Client: Which surface of the target, the bacterial ATP-dependent DNA helicase RecG, does my 76-residue minibinder cover?

The target sequence: MHTDIKLQAAQLEQLKQREHPACQRLIVEELTAHQLSMLYRRKQLHQHKAPKCDSDSPLAQKLLDNLPFSLTGAQDRVVKEITSDMATSIPMLRLVQGDVGAGKTLVAALAACYALDSGWQVAVMAPTEILAEQHLINFKAWFEPLDIGVGWLAGKQTAKQRREALAQVAENEVQIVVGTHALFQESVVFAKLGLAIIDEQHRFGVEQRMALTDKGVADSTPHQLIMTATPSRVRSR

The starting binder: MTYEERAKAIFADVPGIRVDAAYEEDDGESYLRIRIVDPDTGEPLPEFENFSITFFEPVPDEDLRAARARTVELLQ

Structure prediction before any mutation:
């Protein structure tokens, strides 16, 4: 990126010479402001350290031992790639895409094990309460037998339920928090958020993603694992 | 075309980046991994350090184009 500003200047000069001044002014203003905003934001994010995770996870082994089946080779390799990324000092951002049968949730749960073993909390977000409840059921079944507290934050809660849930998250009484967009709210304070798992059937906005990355502690930016649904139909493969 | 070639072609018009695509196969199951690199050096682009996209098969062109759109959004 070391030549990006020089390239933009050359592009701008060519546009000015194309005899369309009003168009040139609009293009220059939008391009320049947008590029500077993106570069500034990226540099600010890269100033923060990642929540470092060890490359070994006893929890992951226990979770695997409790499953009635084994990982596929591809799932195992992708988990190894994810955990290698989480072991660096740079926050991971990984998009995982595939059709419904790809086992993405299990891959995400194994990534969570590595964050948990390194002392970090994990957030699991879904776009609807129905999808979030499906994740809650799975994560409780996998993690409560391993003595990992699993919490819930969603829009359909009484004020008392919400206050109790917020306190559990803030005091690290639950280490995995499952929910909806409610997790983006300023009132949600994590004791030590290290990994955000986002089930994105509809794209979350940039502002919502930035709100979650700001929930890291001590200048850390949480790792992000985004599980995306494919927009393609089955027959288009 | 290989999955790597298809990914490179679909991302080719995104300015300022080049994709580094790798097709991985293990025990008869496969996935495609994409990373964003500097077009001149081939090294990870600073804005996309520790960024990647993983596709479990099948990987139709529509899914690659959706990932392209997502990558463009992340650039913004």
């Amino acid at each position: 990126m070391h030549t990006d500003i020089k390239l933009q200047a050359a592009q701008l000069e060519q546009l000015k010479q194309r005899e369309h001044p009003a168009c040139q002014r609009l293009i220059v203003e939008e391009l320049t402001a947008h590029q500077l905003s993106m570069l500034y934001r990226r540099k600010q994010l890269h100033q923060h350290k990642a929540p470092k995770c060890d490359s070994d996870s006893p929890l992951a082994q226990k979770l695997l031992d409790n499953l009635p089946f084994s990982l596929t080779g591809a799932q195992d390799r992708v988990v190894k790639e994810i955990t290698s990324d989480m072991a660096t000092s740079i926050p991971m951002l990984r998009l995982v895409q595939g059709d419904v049968g790809a086992g993405k949730t299990l891959v995400a749960a194994l990534a969570a094990c590595y964050a948990l073993d390194s002392g970090w909390q994990v957030a699991v977000m879904a776009p609807t309460e129905i999808l979030a409840e499906q994740h809650l059921i799975n994560f409780k079944a996998w993690f409560e037998p391993l003595d990992i507290g699993v919490g819930w934050l969603a829009g359909k809660q009484t004020a008392k339920q919400r206050r109790e849930a917020l306190a559990q998250v803030a005091e690290n009484e639950v280490q995995i928090v499952v929910g909806t967009h409610a997790l983006f709210q300023e009132s949600v304070v994590f004791a030590k958020l290290g990994l955000a798992i986002i089930d994105e059937q509809h794209r979350f906005g940039v502002e919502q993603r930035m709100a979650l990355t700001d929930k890291g502690v001590a200048d850390s930016t949480p790792h992000q694992l985004i599980m995306t649904a494919t927009p393609s139909r089955v027959r288009s493969r | 075309m290989t999955y790597e070639e298809r990914a490179k072609a679909i991302f080719a018009d995104v300015p300022g980046i080049r994709v580094d695509a790798a097709y991985e196969e293990d025990d008869g199951e496969s996935y495609l991994r994409i990373r964003i690199v500097d077009p001149d050096t081939g090294e990870p682009l600073p804005e996309f350090e520790n960024f990647s996209i993983t596709f479990f098969e099948p990987v139709p062109d529509e899914d690659l184009r959706a990932a392209r759109a997502r990558t463009v959004e992340l650039l913004q």

Consultant: It covers an exposed strand edge, target Leu93 to Gln97, and the neighboring helix, Gly73 to Asp85. The binder's third strand pairs with that edge, and its second lies against the helix. All structures and outcomes here are model predictions, unchecked by experiment.

Client: The first candidate changes Phe56 to Gln. This third-strand ring packs against target Ala74, Gln75, Val78 and Val96. Which way does predicted affinity move?

Consultant: Sharply downward. Gln56 keeps the backbone pairing with target Gln97 but loses the packing, probably because a polar amide cannot replace a ring on this largely nonpolar patch.

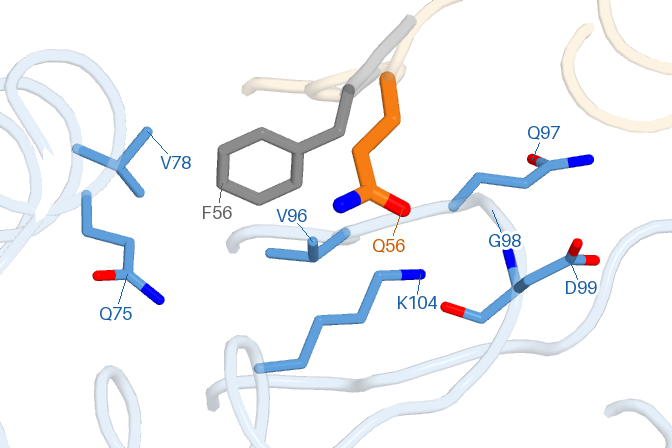
Phe56 to Gln near target Gln75, Val78, Val96 and Gln97, with the old side chain gray, the new one orange and target residues blue. The close-ups each come from a single predicted structure, whose polar contacts are dashed; the text counts only contacts that most of the models share.

Client: Glu29, on the second strand, hydrogen-bonds to target Thr72 and rests against it and Ala74. Can Glu29 to Val out-bind the start?

Consultant: No, it is predicted to fall short. Valine only grazes target Ala74 and has no polar group, so the lost hydrogen bond is a likely cause.

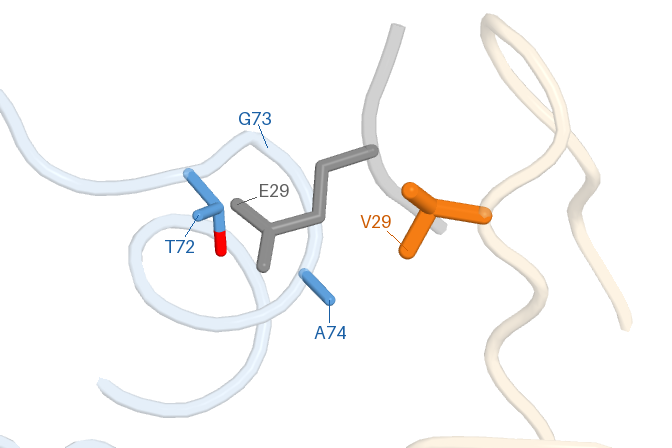
Glu29 to Val beside target Thr72, Gly73 and Ala74.

Client: Glu62, on the second helix, brushes target Pro231, Arg233 and Ser236. Is Glu62 to Ile beneficial for engagement?

Consultant: No, it is modelled as detrimental, although Ile62 packs against target Ser232. A greasy side chain may suit this polar edge poorly.

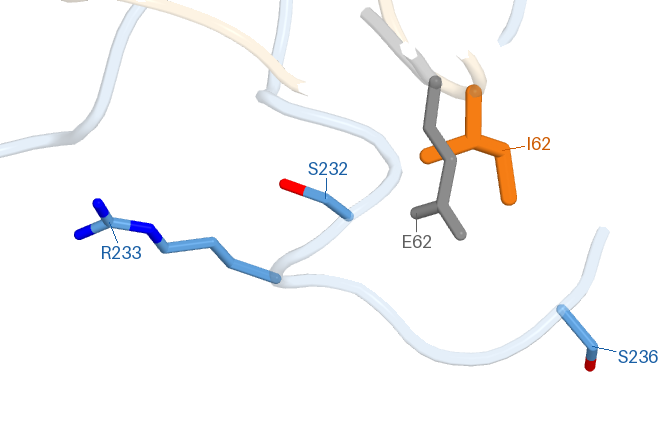
Glu62 to Ile near target Ser232, Arg233 and Ser236.

Client: Binder loop residue Leu45 has no lasting contact with the target. Where does Leu45 to Gln take affinity?

Consultant: Downward, in the prediction. Glutamine makes no lasting contact either, yet the binder shifts position. Perhaps leucine helps shape the loop.

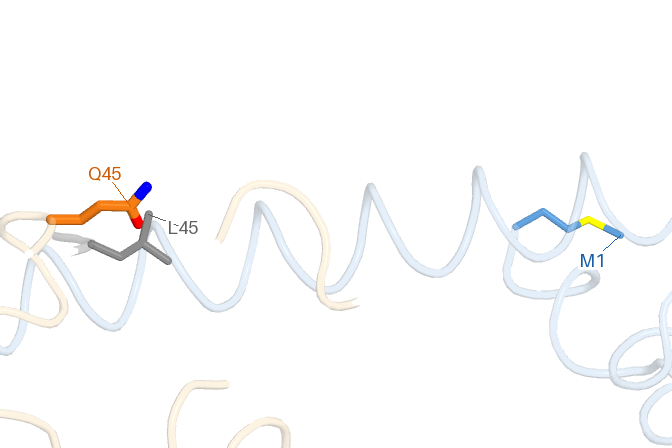
Leu45 to Gln, shown with target Met1.

Client: Leu75, near the binder's end, also lacks steady target contact. Can Leu75 to Thr beat the start?

Consultant: No, its computed binding is weaker. Thr75 stays clear of the target, so direct contacts don't explain this. Threonine favors helices less and might loosen the second helix.

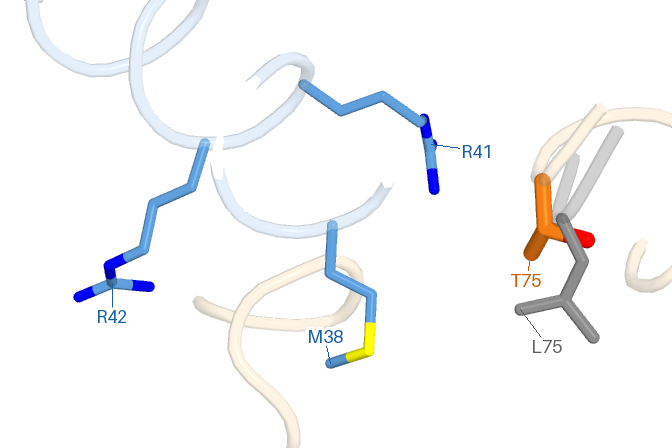
Leu75 to Thr, shown with target Met38, Arg41 and Arg42.

Client: Ala66, in that helix, lightly touches target Gln97 and Pro231. Does Ala66 to Gly help?

Consultant: No, it is predicted to hurt binding. Those light contacts vanish, and glycine's flexibility may also weaken the helix.

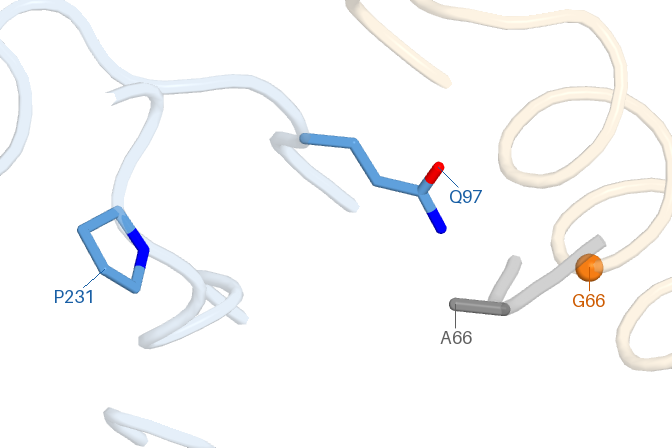
Ala66 to Gly near target Gln97 and Pro231.

Client: Pro58, in the loop after the third strand, makes no regular target contact. How does affinity respond to Pro58 to Ala?

Consultant: Predicted affinity plunges, and the model cannot place the binder reliably. Proline restricts the backbone, so it may hold the end of that strand in shape.

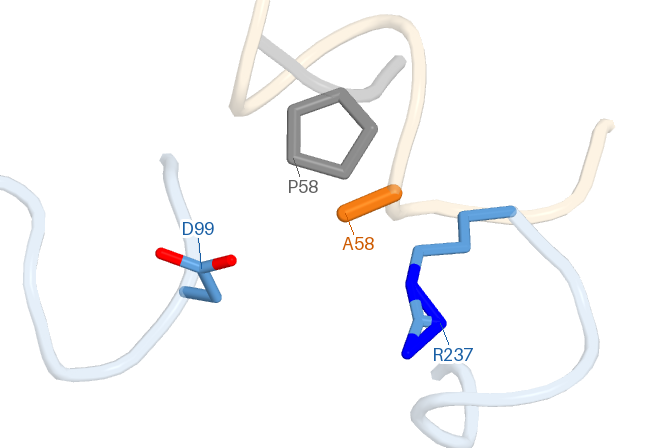
Pro58 to Ala, laid onto the earlier design's pose near target Asp99 and Arg237.

Client: Binder loop residue Glu47 forms a salt bridge with target Arg42. Can Glu47 to Tyr outdo the start?

Consultant: No, it is predicted to fall far short, with no trustworthy placement. Losing the charge or adding bulk could be responsible, but there are no new contacts to judge by.

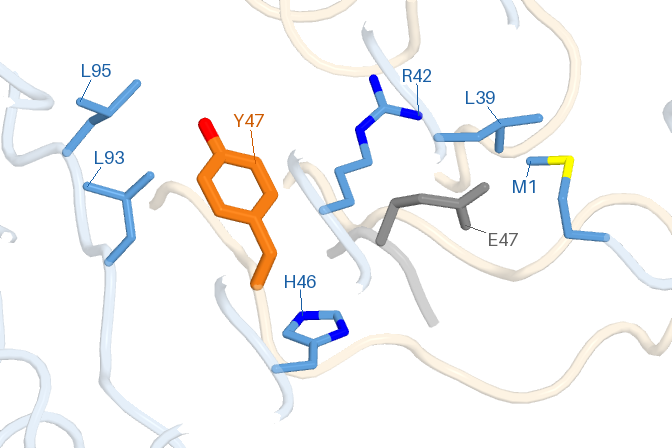
Glu47 to Tyr, laid onto the earlier design's pose near target Leu39, Arg42 and His46.

Client: Back to Pro58, which has no steady partner on the target. Is Pro58 to Glu beneficial?

Consultant: No, it is strongly detrimental in the model, which again finds no dependable arrangement. Such different replacements faring alike suggests that proline's backbone constraint matters.

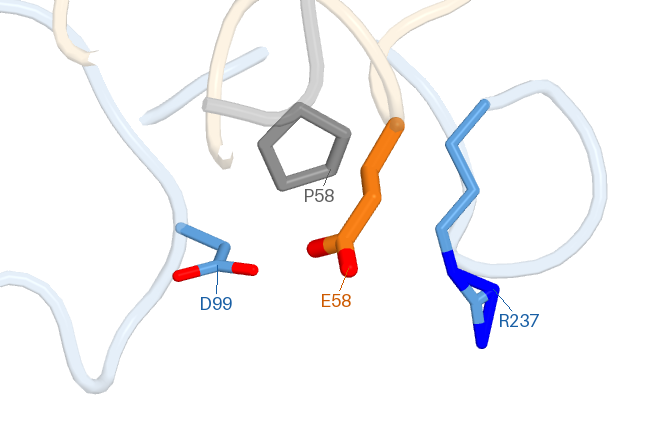
Pro58 to Glu, laid onto the earlier design's pose near target Asp99 and Arg237.

Client: Glu29 still meets target Thr72 and Ala74. Which direction does affinity take with Glu29 to Ser?

Consultant: Upward, by prediction, making this the best design so far. Ser29 hydrogen-bonds to the backbone of target Gly73 and Ala74, where their helix begins. A short hydroxyl-bearing side chain seems to fit there better than long glutamate, offering bonds that valine cannot.

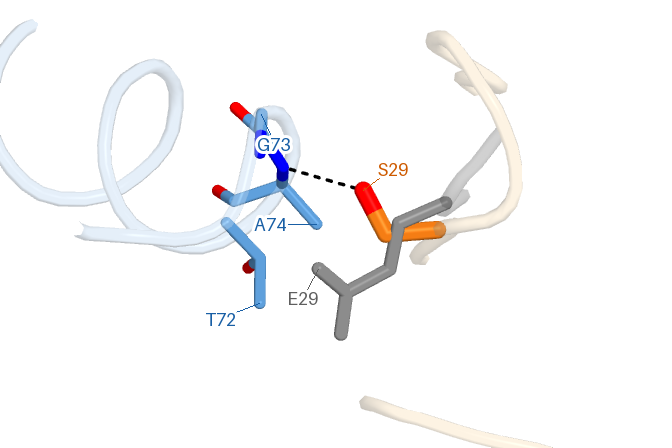
Glu29 to Ser beside target Thr72, Gly73 and Ala74.

Client: Phe55, on the third strand, lies against target Gln97. Can Phe55 to Ile out-bind the Ser29 design?

Consultant: Yes, the model says it can, so Ile55 is kept alongside Ser29. It still packs on target Gln97, and binder Asp63 gains a backbone hydrogen bond to that residue. Isoleucine favors strands, and its smaller size may let the second helix settle closer.

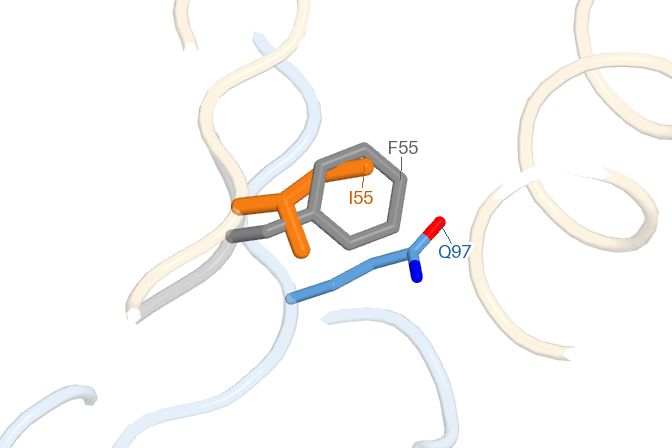
Phe55 to Ile against target Gln97.

Client: Phe56 now contacts target Ala74, Gln75, Val78, Val96, Gly98 and Asp99. Does Phe56 to Lys aid engagement?

Consultant: No, it is predicted to be detrimental. Only the backbone pairing with target Gln97 survives there, and binder Ser29 loses its bond to target Gly73. As with glutamine, the missing nonpolar ring is the likely reason.

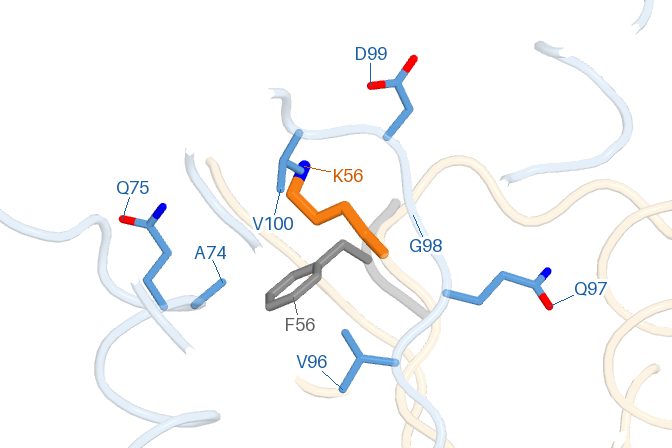
Phe56 to Lys near target Ala74, Gln75, Val96, Gln97 and Asp99.

Client: Binder loop residue Asn50 hydrogen-bonds to target Thr88 and the backbones of Asp85, Ile90 and Leu93, and touches Pro91 and Met92. Where does Asn50 to His move affinity?

Consultant: Nowhere much in the prediction, so asparagine stays. His50 retains the bonds to target Thr88 and Leu93 and packs on Asp85 and Ile90. That apparently suffices, despite the other contacts disappearing.

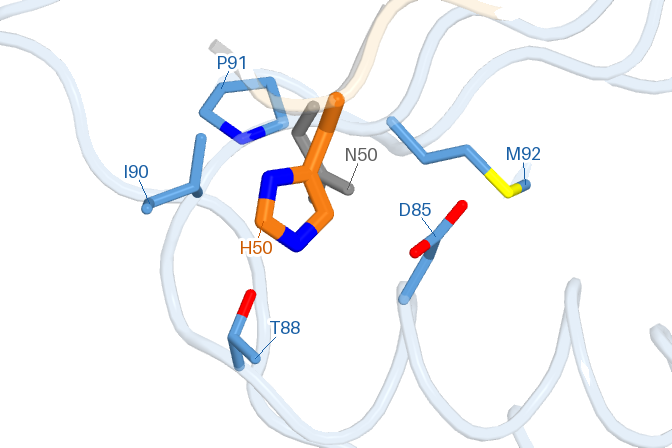
Asn50 to His among target Asp85, Thr88, Ile90, Pro91 and Met92.

Client: Tyr31, on the second strand, covers target Ala74, Arg77, Val78 and Glu81, hydrogen-bonding to the last. Can Tyr31 to Glu surpass the best design so far?

Consultant: No, it is expected to bind less well. Glu31 gains a salt bridge with target Arg77, but the Glu81 contact goes and the binder shifts. A charge pair seems a poor substitute for a broad ring with a hydroxyl.

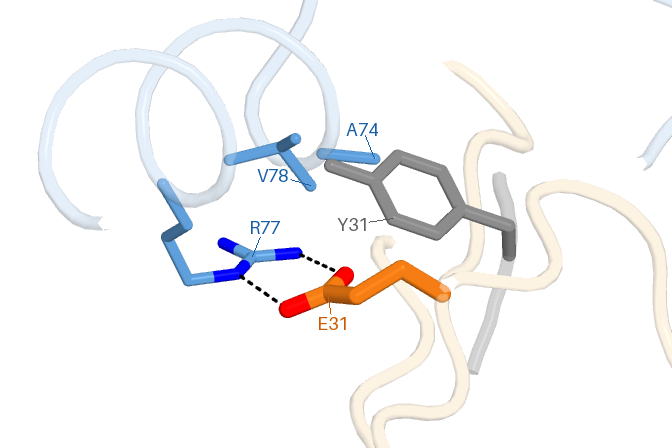
Tyr31 to Glu near target Ala74, Arg77 and Val78, with the old binder laid onto the new pose.

Client: Ala67, on the second helix, just grazes target Gln97. Is Ala67 to Arg beneficial?

Consultant: No, predicted binding suffers. Arginine finds no stable partner, the binder moves, and its Asp26 and Ser29 lose contact with target Gly73. The long side chain may be hard to accommodate.

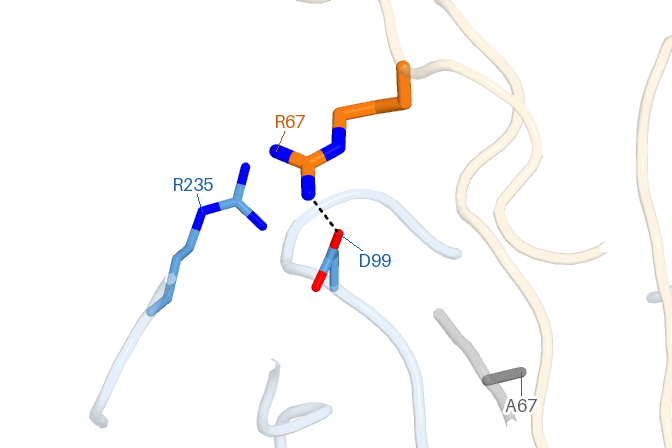
Ala67 to Arg near target Asp99 and Arg235, with the old binder laid onto the new pose.

Client: Arg70, on the same helix, forms a salt bridge with target Glu200 and rests against Leu95, Arg203 and Arg209. Which way does affinity go with Arg70 to Phe?

Consultant: Upward in the model, so Phe70 joins Ser29 and Ile55. The ring packs on target Leu95 and Ile226. That nonpolar contact, plus relief from repulsion by the target's arginines, probably outweighs the lost salt bridge.

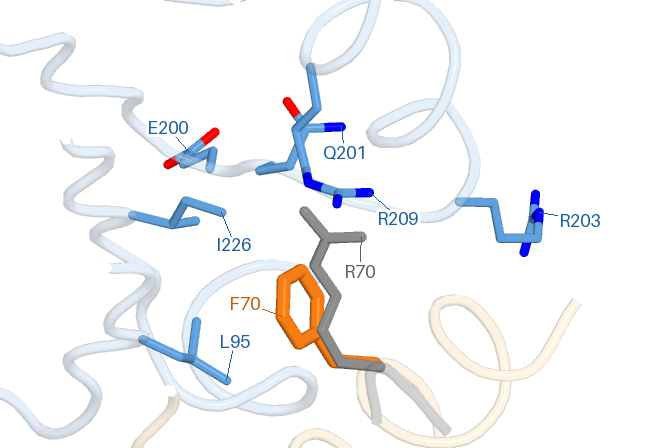
Arg70 to Phe among target Leu95, Glu200, Arg203, Arg209 and Ile226.

Client: Binder Glu62 now only skims target Ser232. Can Glu62 to Gln out-bind the best design so far?

Consultant: No, the prediction is a tie, and glutamate stays. Gln62 makes no persistent contact. Given the isoleucine result, polarity may matter more here than charge.

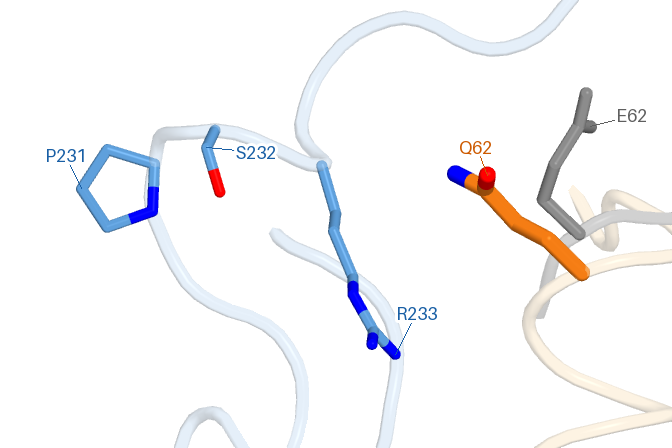
Glu62 to Gln near target Pro231, Ser232 and Arg233.

Client: Binder loop residue Asp40 has no steady target contact. Is Asp40 to Ser helpful?

Consultant: No, it is inconsequential for predicted binding and is not kept. Serine also stays clear of the target, which probably explains the tolerance.

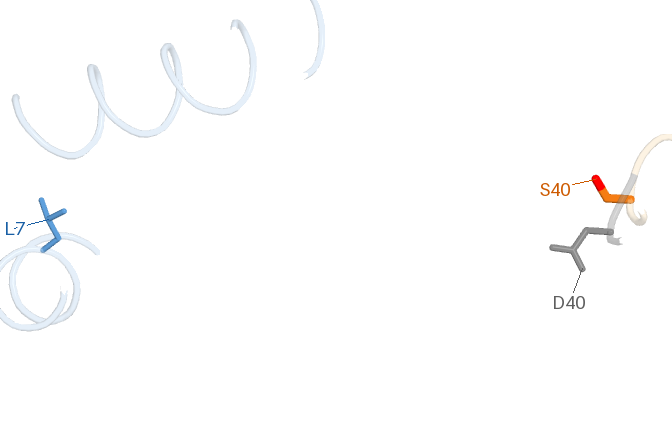
Asp40 to Ser, shown with target Leu7.

Client: Which design comes out best overall?

Consultant: The one combining Glu29 to Ser, Phe55 to Ile and Arg70 to Phe. It is predicted to bind far better than the start, with a confidently modelled interface.

Its sequence: MTYEERAKAIFADVPGIRVDAAYEEDDGSSYLRIRIVDPDTGEPLPEFENFSITIFEPVPDEDLRAARAFTVELLQ

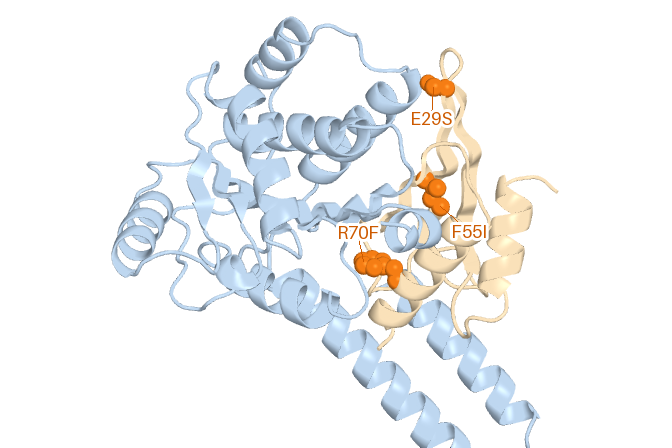
The whole final complex, with the target pale blue, the binder pale orange and side chains that differ from the start as orange spheres.

Client: So what does this target want from a binder?

Consultant: The predictions favor backbone pairing from binder Asn50, Ser52, Thr54 and Phe56 to target Leu93, Leu95 and Gln97, flanked by nonpolar packing. That means Phe56 against target Val78 and Val96, Phe70 against target Leu95 and Ile226, and branched Ile55 against target Gln97. Along the target's helix, they favor a small hydrogen-bonding serine at binder position 29 and tyrosine at 31. Binder position 50 accepts asparagine or histidine, and 62 glutamate or glutamine.

They also favor retaining binder Glu47, which pairs with target Arg41 in the final model, and Leu45, Pro58 and Leu75, which may support the binder's shape. They argue against glutamine or lysine at binder position 56, glutamate at 31, greasy residues at 29 or 62, glycine at 66, and arginine at 67 or at 70, beside the target's own arginines.